Side-chain replacements in a minibinder against tryptophan synthase alpha chain

The starting design is a helical minibinder of 67 residues that lays its third helix across the tryptophan synthase alpha chain from Bacteroidota. The structures and all effects on binding described here are computed predictions, and none has been measured.

Target sequence: MNKIKRLFINKKKNILNIYFTAGYPSIDSMPLILKRLQNLNIDIVEIGIPYSDPLADGNIIQKSNTKSLKNGMNISVLFYKLKKVKKYINIPIILMGYYNQFIKYGEIKFLEDCIESGVSGLILPDLPPRIYLNKYKKIFKKSKLAFIVLITPQTSLKRLKRLSSITDYFLYIVSSNSTTGTKNNINLSFLERIKEINVPKLIGFGICDKKSLNIAFKYAEGAIIGSAFIKAIKKSYLEKSIEKFIKYIIK

Starting binder sequence: SLKKRALEYMEEQKAKGEISNNELAQAVAKEFKGDPDDDENLHILELVIFLLVKFGSYRAAVRFLQQ

Computed backbone of the complex, before any changes:
């Protein structure tokens, strides 16, 4: 059984998804972060594959990608390190990558490595849903891998209902608030409009503290925290910084 | 391709003057509201909004789309 499916059978609300970049702050950080988040009872971990040529002076996510690439992280190293800790990790893992990376690695090989690494789902924001349905849905289903679809405040209700039938287990909600990553700017009018959609919703972007987390939990089944987590973790005291942030956000 | 169309649209909007990421996302939304059954145009809108929100800047989103 897919681990994301099992999660939603066992837990219906207050789902907490933590995002971080593979290979940040160091090449060995990903296994340590996974183990620590699991021990802190985080529900889902979303791992960003570093993409080529990020802005070195960009926001915290851009900077984490730059550092990850400098540390030597790539898709092959990512899968190698996940395979080494698979037997210790029971929480669902979702990879966020991009369609060009998926193709360049080899689509079949990528999905096989996901299975062998214990990955439960993929987010590919630049893979059009129509192409997914026509070319990839069968192999994702055969591999028992979830495909997670994003929606935005500009997504019409008609399209939202269509995308709800495509996504597996939950919709990734882009809140479309501030781009600062540390500001609490959740679009409440948008969340009111989509609350009737029966597919579980996890709200991403703009969640940085207990207050913004509680707002997300009021309007959706869960929340995705990325920039605030990445900003909080420190190489020199990685496990303690993870614990401090998680206790701060959920206490 | 979808990336190329999104990049061309973003460059066109930038040429009209400096706007915030939220204003650019709204302009993209208005531009691609035409055919409700055109999944590629609707996806371009969602991709541009996602990139602007995730990357935090017009420059970062363009740099991604140029790859």

Early in helix 3, the binder's acidic D39 and E46 face target arginines. Farther along, its F50 and K54 reach toward the largely hydrophobic strands of the target, while helix 4 rests against a target loop. Each step alters the current lead, meaning the best design so far.

The first step combines L47P in helix 3 with F64L in helix 4, and the variant's predicted binding underperforms the starting design. L47 lay against target P125 and D126, and F64 against target Y51 and Y98. The variant cannot be placed reliably. Proline may distort the helix and leucine may cover the tyrosines less well, but the two effects cannot be separated.

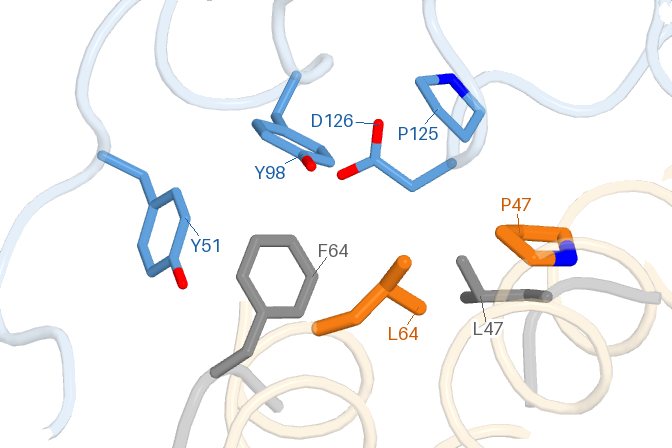
L47P and F64L, laid onto the earlier pose near target Y51, Y98, P125 and D126, with old side chains gray, new ones orange and target residues blue. Each close-up shows one of several predicted models, with close polar atoms joined by dashes; only those that persist from model to model count as bonds in the text.

The K54L replacement, late in helix 3, reduces predicted affinity. The lysine hydrogen-bonded to target Y19 and Y98 while lying against I61, M96 and F205. No dependable pose emerges with leucine, which offers hydrocarbon but lacks the polar tip this site probably needs.

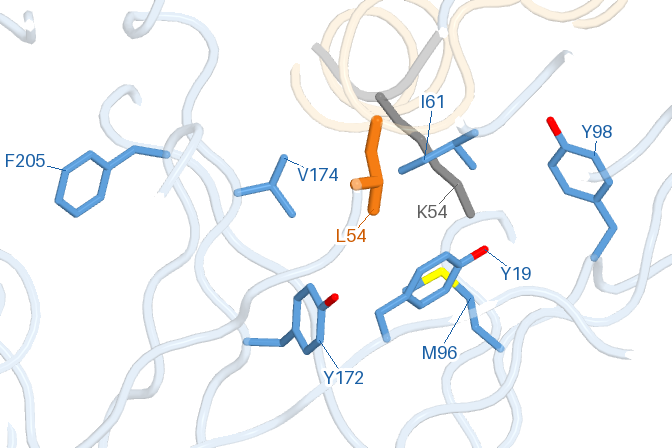
K54L among target Y19, I61, M96, Y98 and F205.

For F50K in helix 3 with R63H in helix 4, the prediction is a large setback. F50 sat among target M96, P125, L150 and F205, and R63 formed a salt bridge with target D53. The new contacts are uncertain, so burying a charge, losing the bridge or both could be responsible.

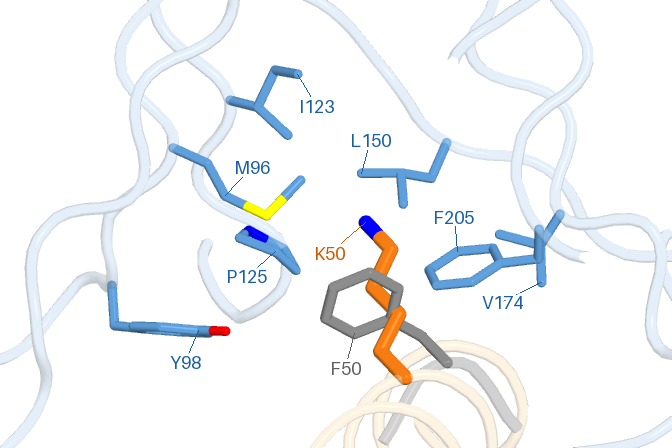
F50K, laid onto the earlier pose beside target M96, P125, L150 and F205.

With D39Y at the start of helix 3, the computed verdict is worsened binding. The aspartate paired with both R159 and R162 of the target. The variant's placement is unresolved, but an uncharged tyrosine cannot form these salt bridges, which plausibly explains the loss.

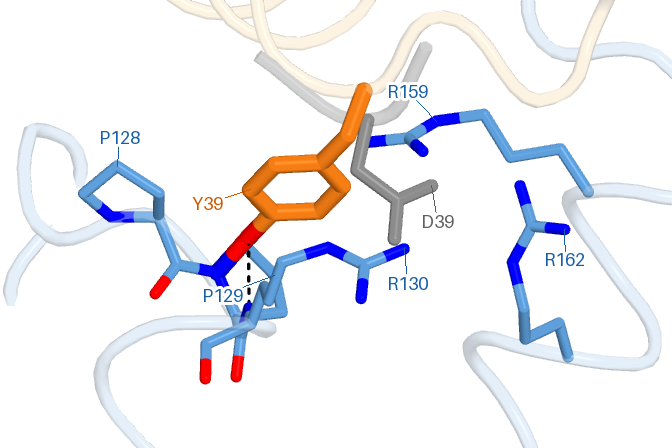
D39Y near target P128, P129, R159 and R162.

The modelled interaction of the variant carrying K3Y and G56R loses a great deal of strength. K3 in helix 1 made a salt bridge with target D126, while G56, in the loop after helix 3, only grazed target N59 and T179. With no trustworthy pose to inspect, the missing bridge and a crowded loop are both possible causes.

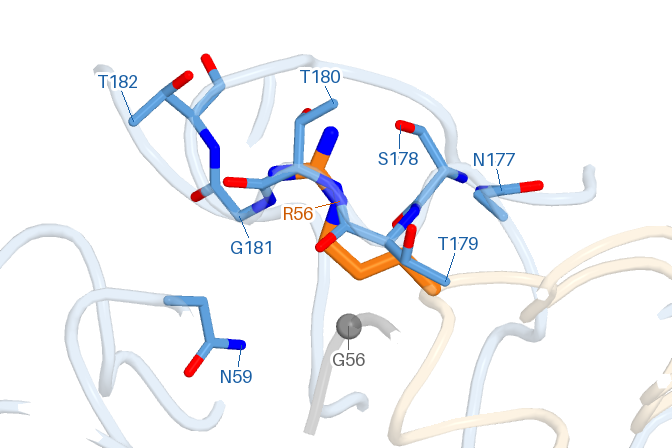
G56R, laid onto the earlier pose near target N59 and T179.

Predicted binding with D37Q holds about level. In the loop before helix 3, D37 formed a salt bridge with target K158, whereas glutamine finds no lasting partner. Binder A60 also leaves target Q62. This bridge appears dispensable, and the starting design remains the current lead.

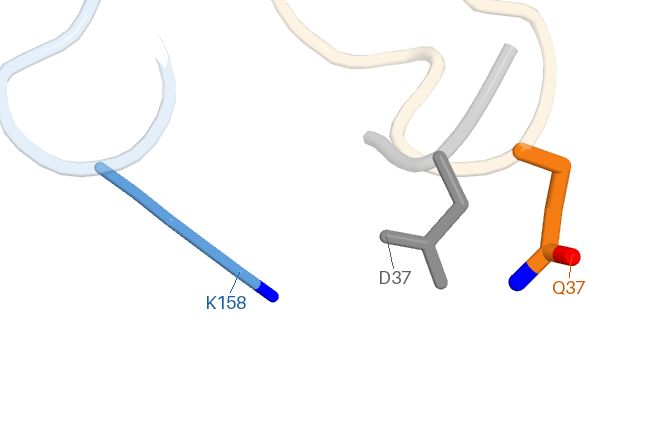
D37Q beside target K158.

Combining L45G and F55N, both in helix 3, gives a variant expected to underperform the current lead. L45 touched target Q154, and the F55 ring lay against target Y51 and Q62. No clear binding arrangement is found. Both replacements remove hydrophobic surface and glycine may loosen the helix, so either could contribute.

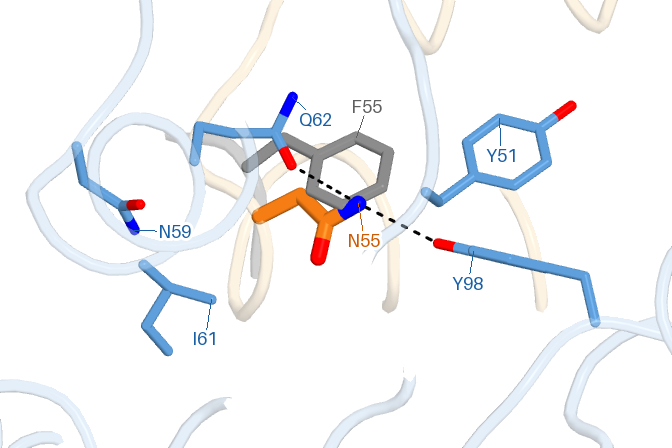
F55N near target Y51, N59 and Q62.

The F50R replacement greatly reduces predicted affinity. The variant has no reliable placement, but here position 50 changes alone. The likely reason is that the nonpolar patch of target M96, P125, L150 and F205, which held the phenylalanine, accommodates a charge poorly. That also fits the earlier variant containing F50K.

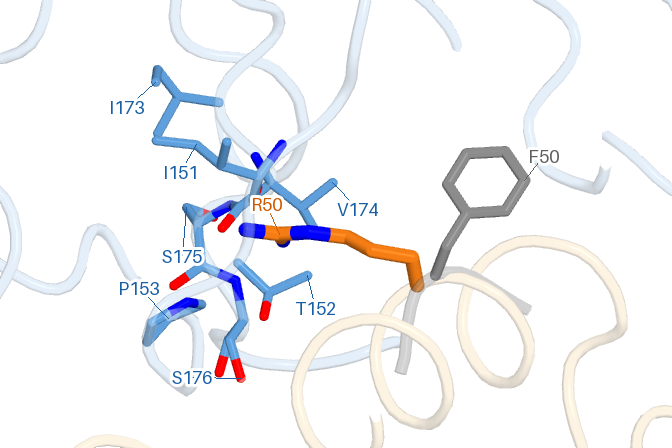
F50R, laid onto the earlier pose near target T152, P153, V174 and S176.

For Q26D in helix 2, the computed result is an improvement. Glutamine had no consistent partner, while the shorter aspartate hydrogen-bonds to target S176. The binder also shifts: its L51 meets target Y98 and its K54 bonds to target Y172, while a few contacts lapse, including that of F50 with target F205. The gain may reflect both the new bond and the new seating. This variant becomes the current lead.

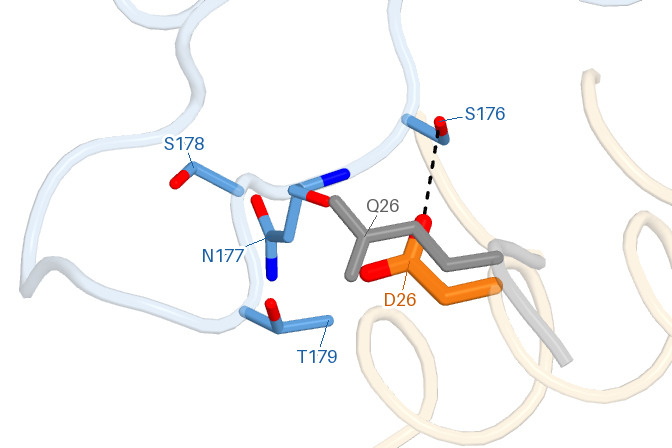
Q26D near target S176 and N177, with the old binder laid onto the new pose.

With L47N and K54L together, the predicted verdict is much worsened binding. N47 hydrogen-bonds to the backbone of target P125 and D126, residues that leucine had rested against. L54 touches target V174 but gives up the lysine's bond to target Y172 and its contacts with Y19, I61 and M96. The added hydrogen bonds apparently cannot repay what the pair removes.

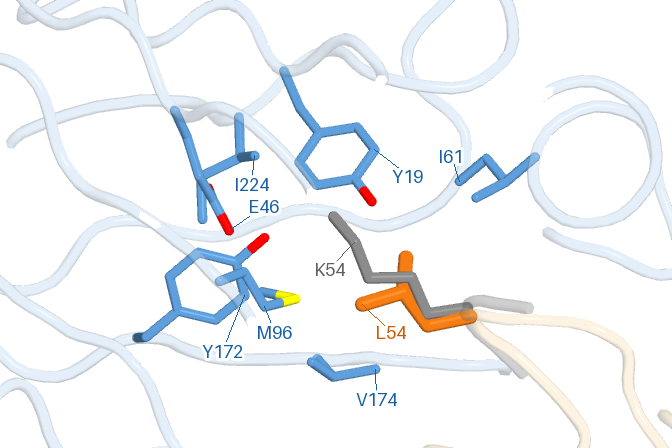
K54L among target Y19, M96, Y172 and V174.

The modelled interaction of the K54I variant loses strength against the current lead. Isoleucine settles against target V174 and G204, leaving Y19 and M96 and forfeiting the bond to Y172. As with leucine, a shorter, purely hydrophobic side chain seems a poor match for a site lined with tyrosine hydroxyls.

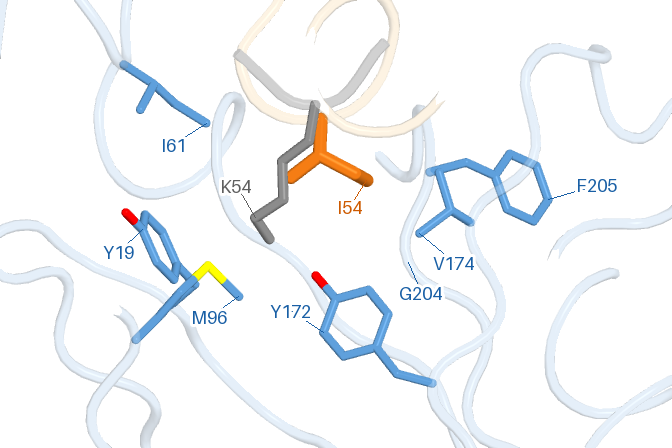
K54I near target Y19, Y172, V174 and G204.

Computed binding with H43R and E46Q, both in helix 3, worsens sharply. H43 lay on target D126, P128 and P129, while binder E46 hydrogen-bonded to target T155 and paired with R159. The new pose is uncertain. Both replacements make the binder more positive beside a basic patch of the target, which may be the difficulty.

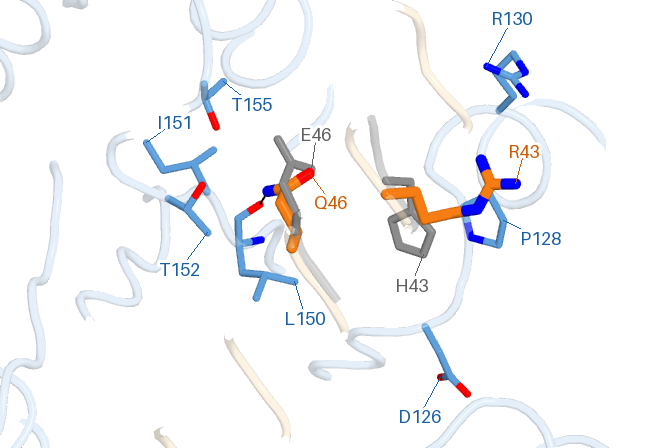
H43R and E46Q near target D126, P128, R130, T152 and T155.

The I49Y variant's predicted binding outperforms the current lead. Midway along helix 3, isoleucine touched only target T152. Tyrosine keeps that contact, extends over target P153, V174 and S175, and hydrogen-bonds to the backbone of S176. A broad ring with a polar tip seems to suit this junction of strand and loop. I49Y is carried forward with Q26D.

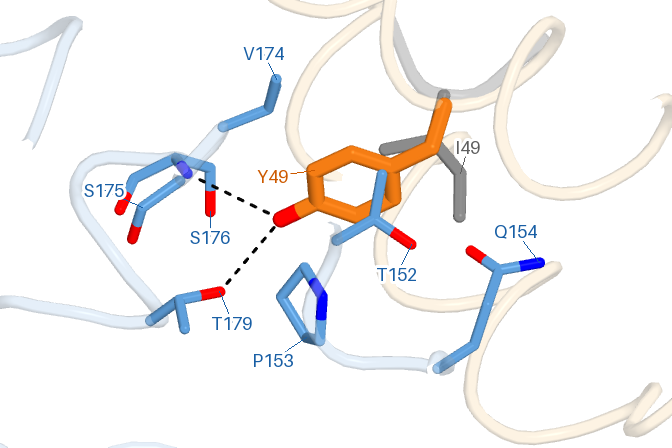
I49Y beside target T152, P153, V174, S175 and S176.

The paired replacements H43F and F50I enhance predicted affinity. F43 loses histidine's hydrogen bond to the backbone of target P125 but adds L127 to its contacts with D126, P128 and P129. I50 keeps target L150 and V174, trading M96 and P125 for T152. Elsewhere, binder N22 and P36 gain hydrogen bonds to target N177 and S156, while K54 and F55 leave target I61. Better nonpolar fit is plausible, though neither replacement can be credited alone. Both join the current lead.

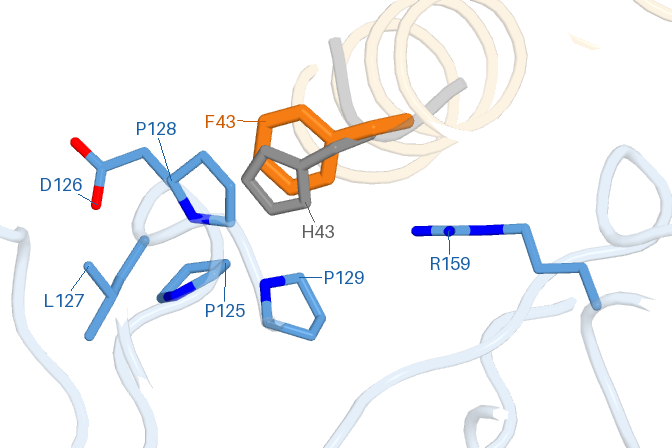
H43F beside target D126, L127, P128 and P129.

For I50Y with S57Y, the modelled outcome is a large setback. Y50 contacts target P125, L150 and V174 but leaves T152. In the loop before helix 4, Y57 rests on target Q62, which serine only brushed. Binder N22 and D37 lose their links to target N177 and K158. A hydroxyl in the nonpolar patch or extra bulk in the loop could be disturbing the fit.

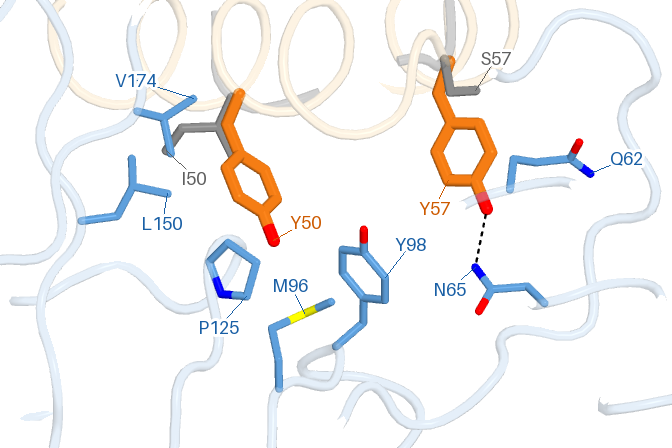
I50Y and S57Y near target Q62, P125, L150 and V174.

With K54R, the computed verdict is roughly steady binding. In the current lead, the lysine touches target Y19, M96 and V174, bonds to Y172 and forms a salt bridge with the target's own E46. Arginine preserves all of these, supporting the idea that length and a positive tip matter here. The current lead keeps lysine.

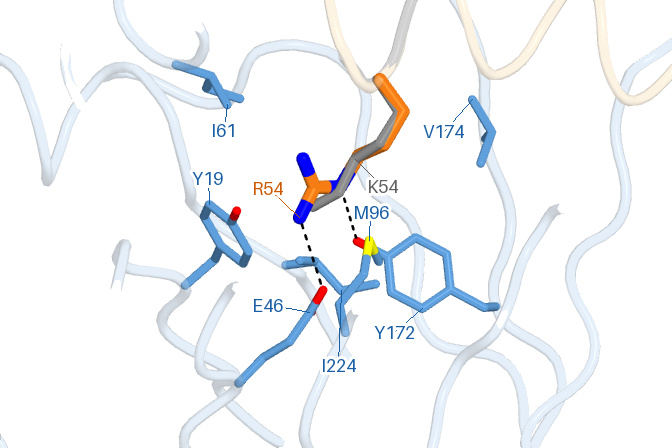
K54R among target Y19, E46, M96, Y172 and V174.

With E46I in the binder, the predicted interaction loses much of its strength. Glutamate touched target T152, hydrogen-bonded to T155 and formed a salt bridge with R159, whereas isoleucine contacts only target L150. Hydrogen bonds gained elsewhere do not compensate. This single replacement suggests that the glutamate is a polar anchor, consistent with the earlier variant containing E46Q.

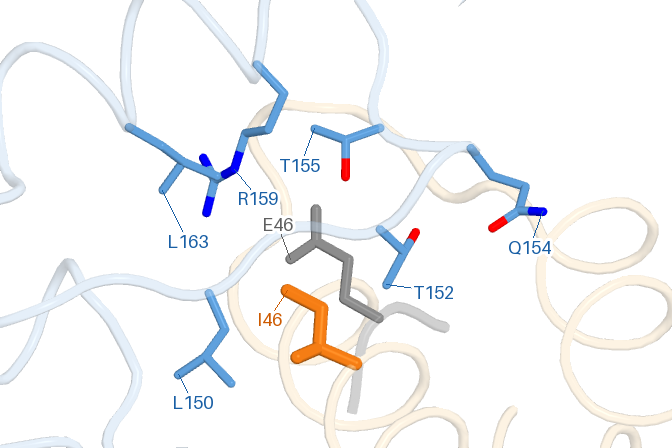
Binder E46I near target L150, T152, T155 and R159.

The best design of the series carries Q26D, H43F, I49Y and F50I. It is predicted to bind far better than the start, with a confidently modelled interface.

Final binder sequence: SLKKRALEYMEEQKAKGEISNNELADAVAKEFKGDPDDDENLFILELVYILLVKFGSYRAAVRFLQQ

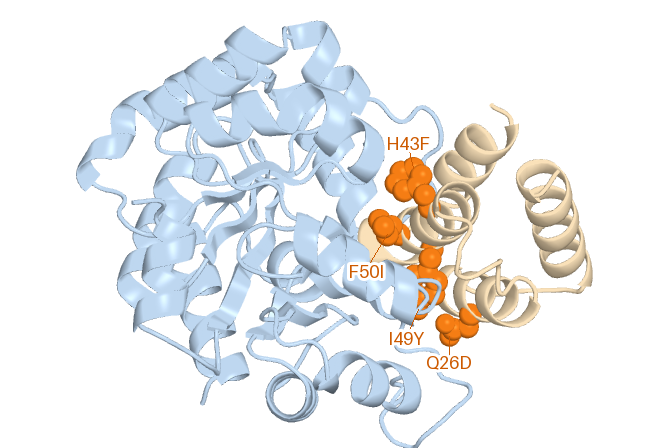
The whole final complex, with the target pale blue, the binder pale orange and side chains that differ from the start as orange spheres.

For this target, the predictions favor an interface carried by helix 3, with charged anchors flanking a hydrophobic middle. Binder positions 39 and 46 do best as acids facing target R159 and its neighbors. Position 54 favors lysine or arginine, long enough to reach target E46 and Y172. Between them, position 50 suits a nonpolar side chain such as phenylalanine or isoleucine, the latter favored in combination with phenylalanine at 43. Tyrosine at 49 and aspartate at 26 each help, probably by engaging the target around S176, while the charge at 37 appears optional.

The predictions disfavor removing the acids at 39 and 46, placing a positive charge at 50, and using branched hydrophobic residues at 54. Proline or glycine within helix 3, tyrosine at 50 and bulky residues at 56 or 57 also call for caution, although each was tested only alongside another replacement.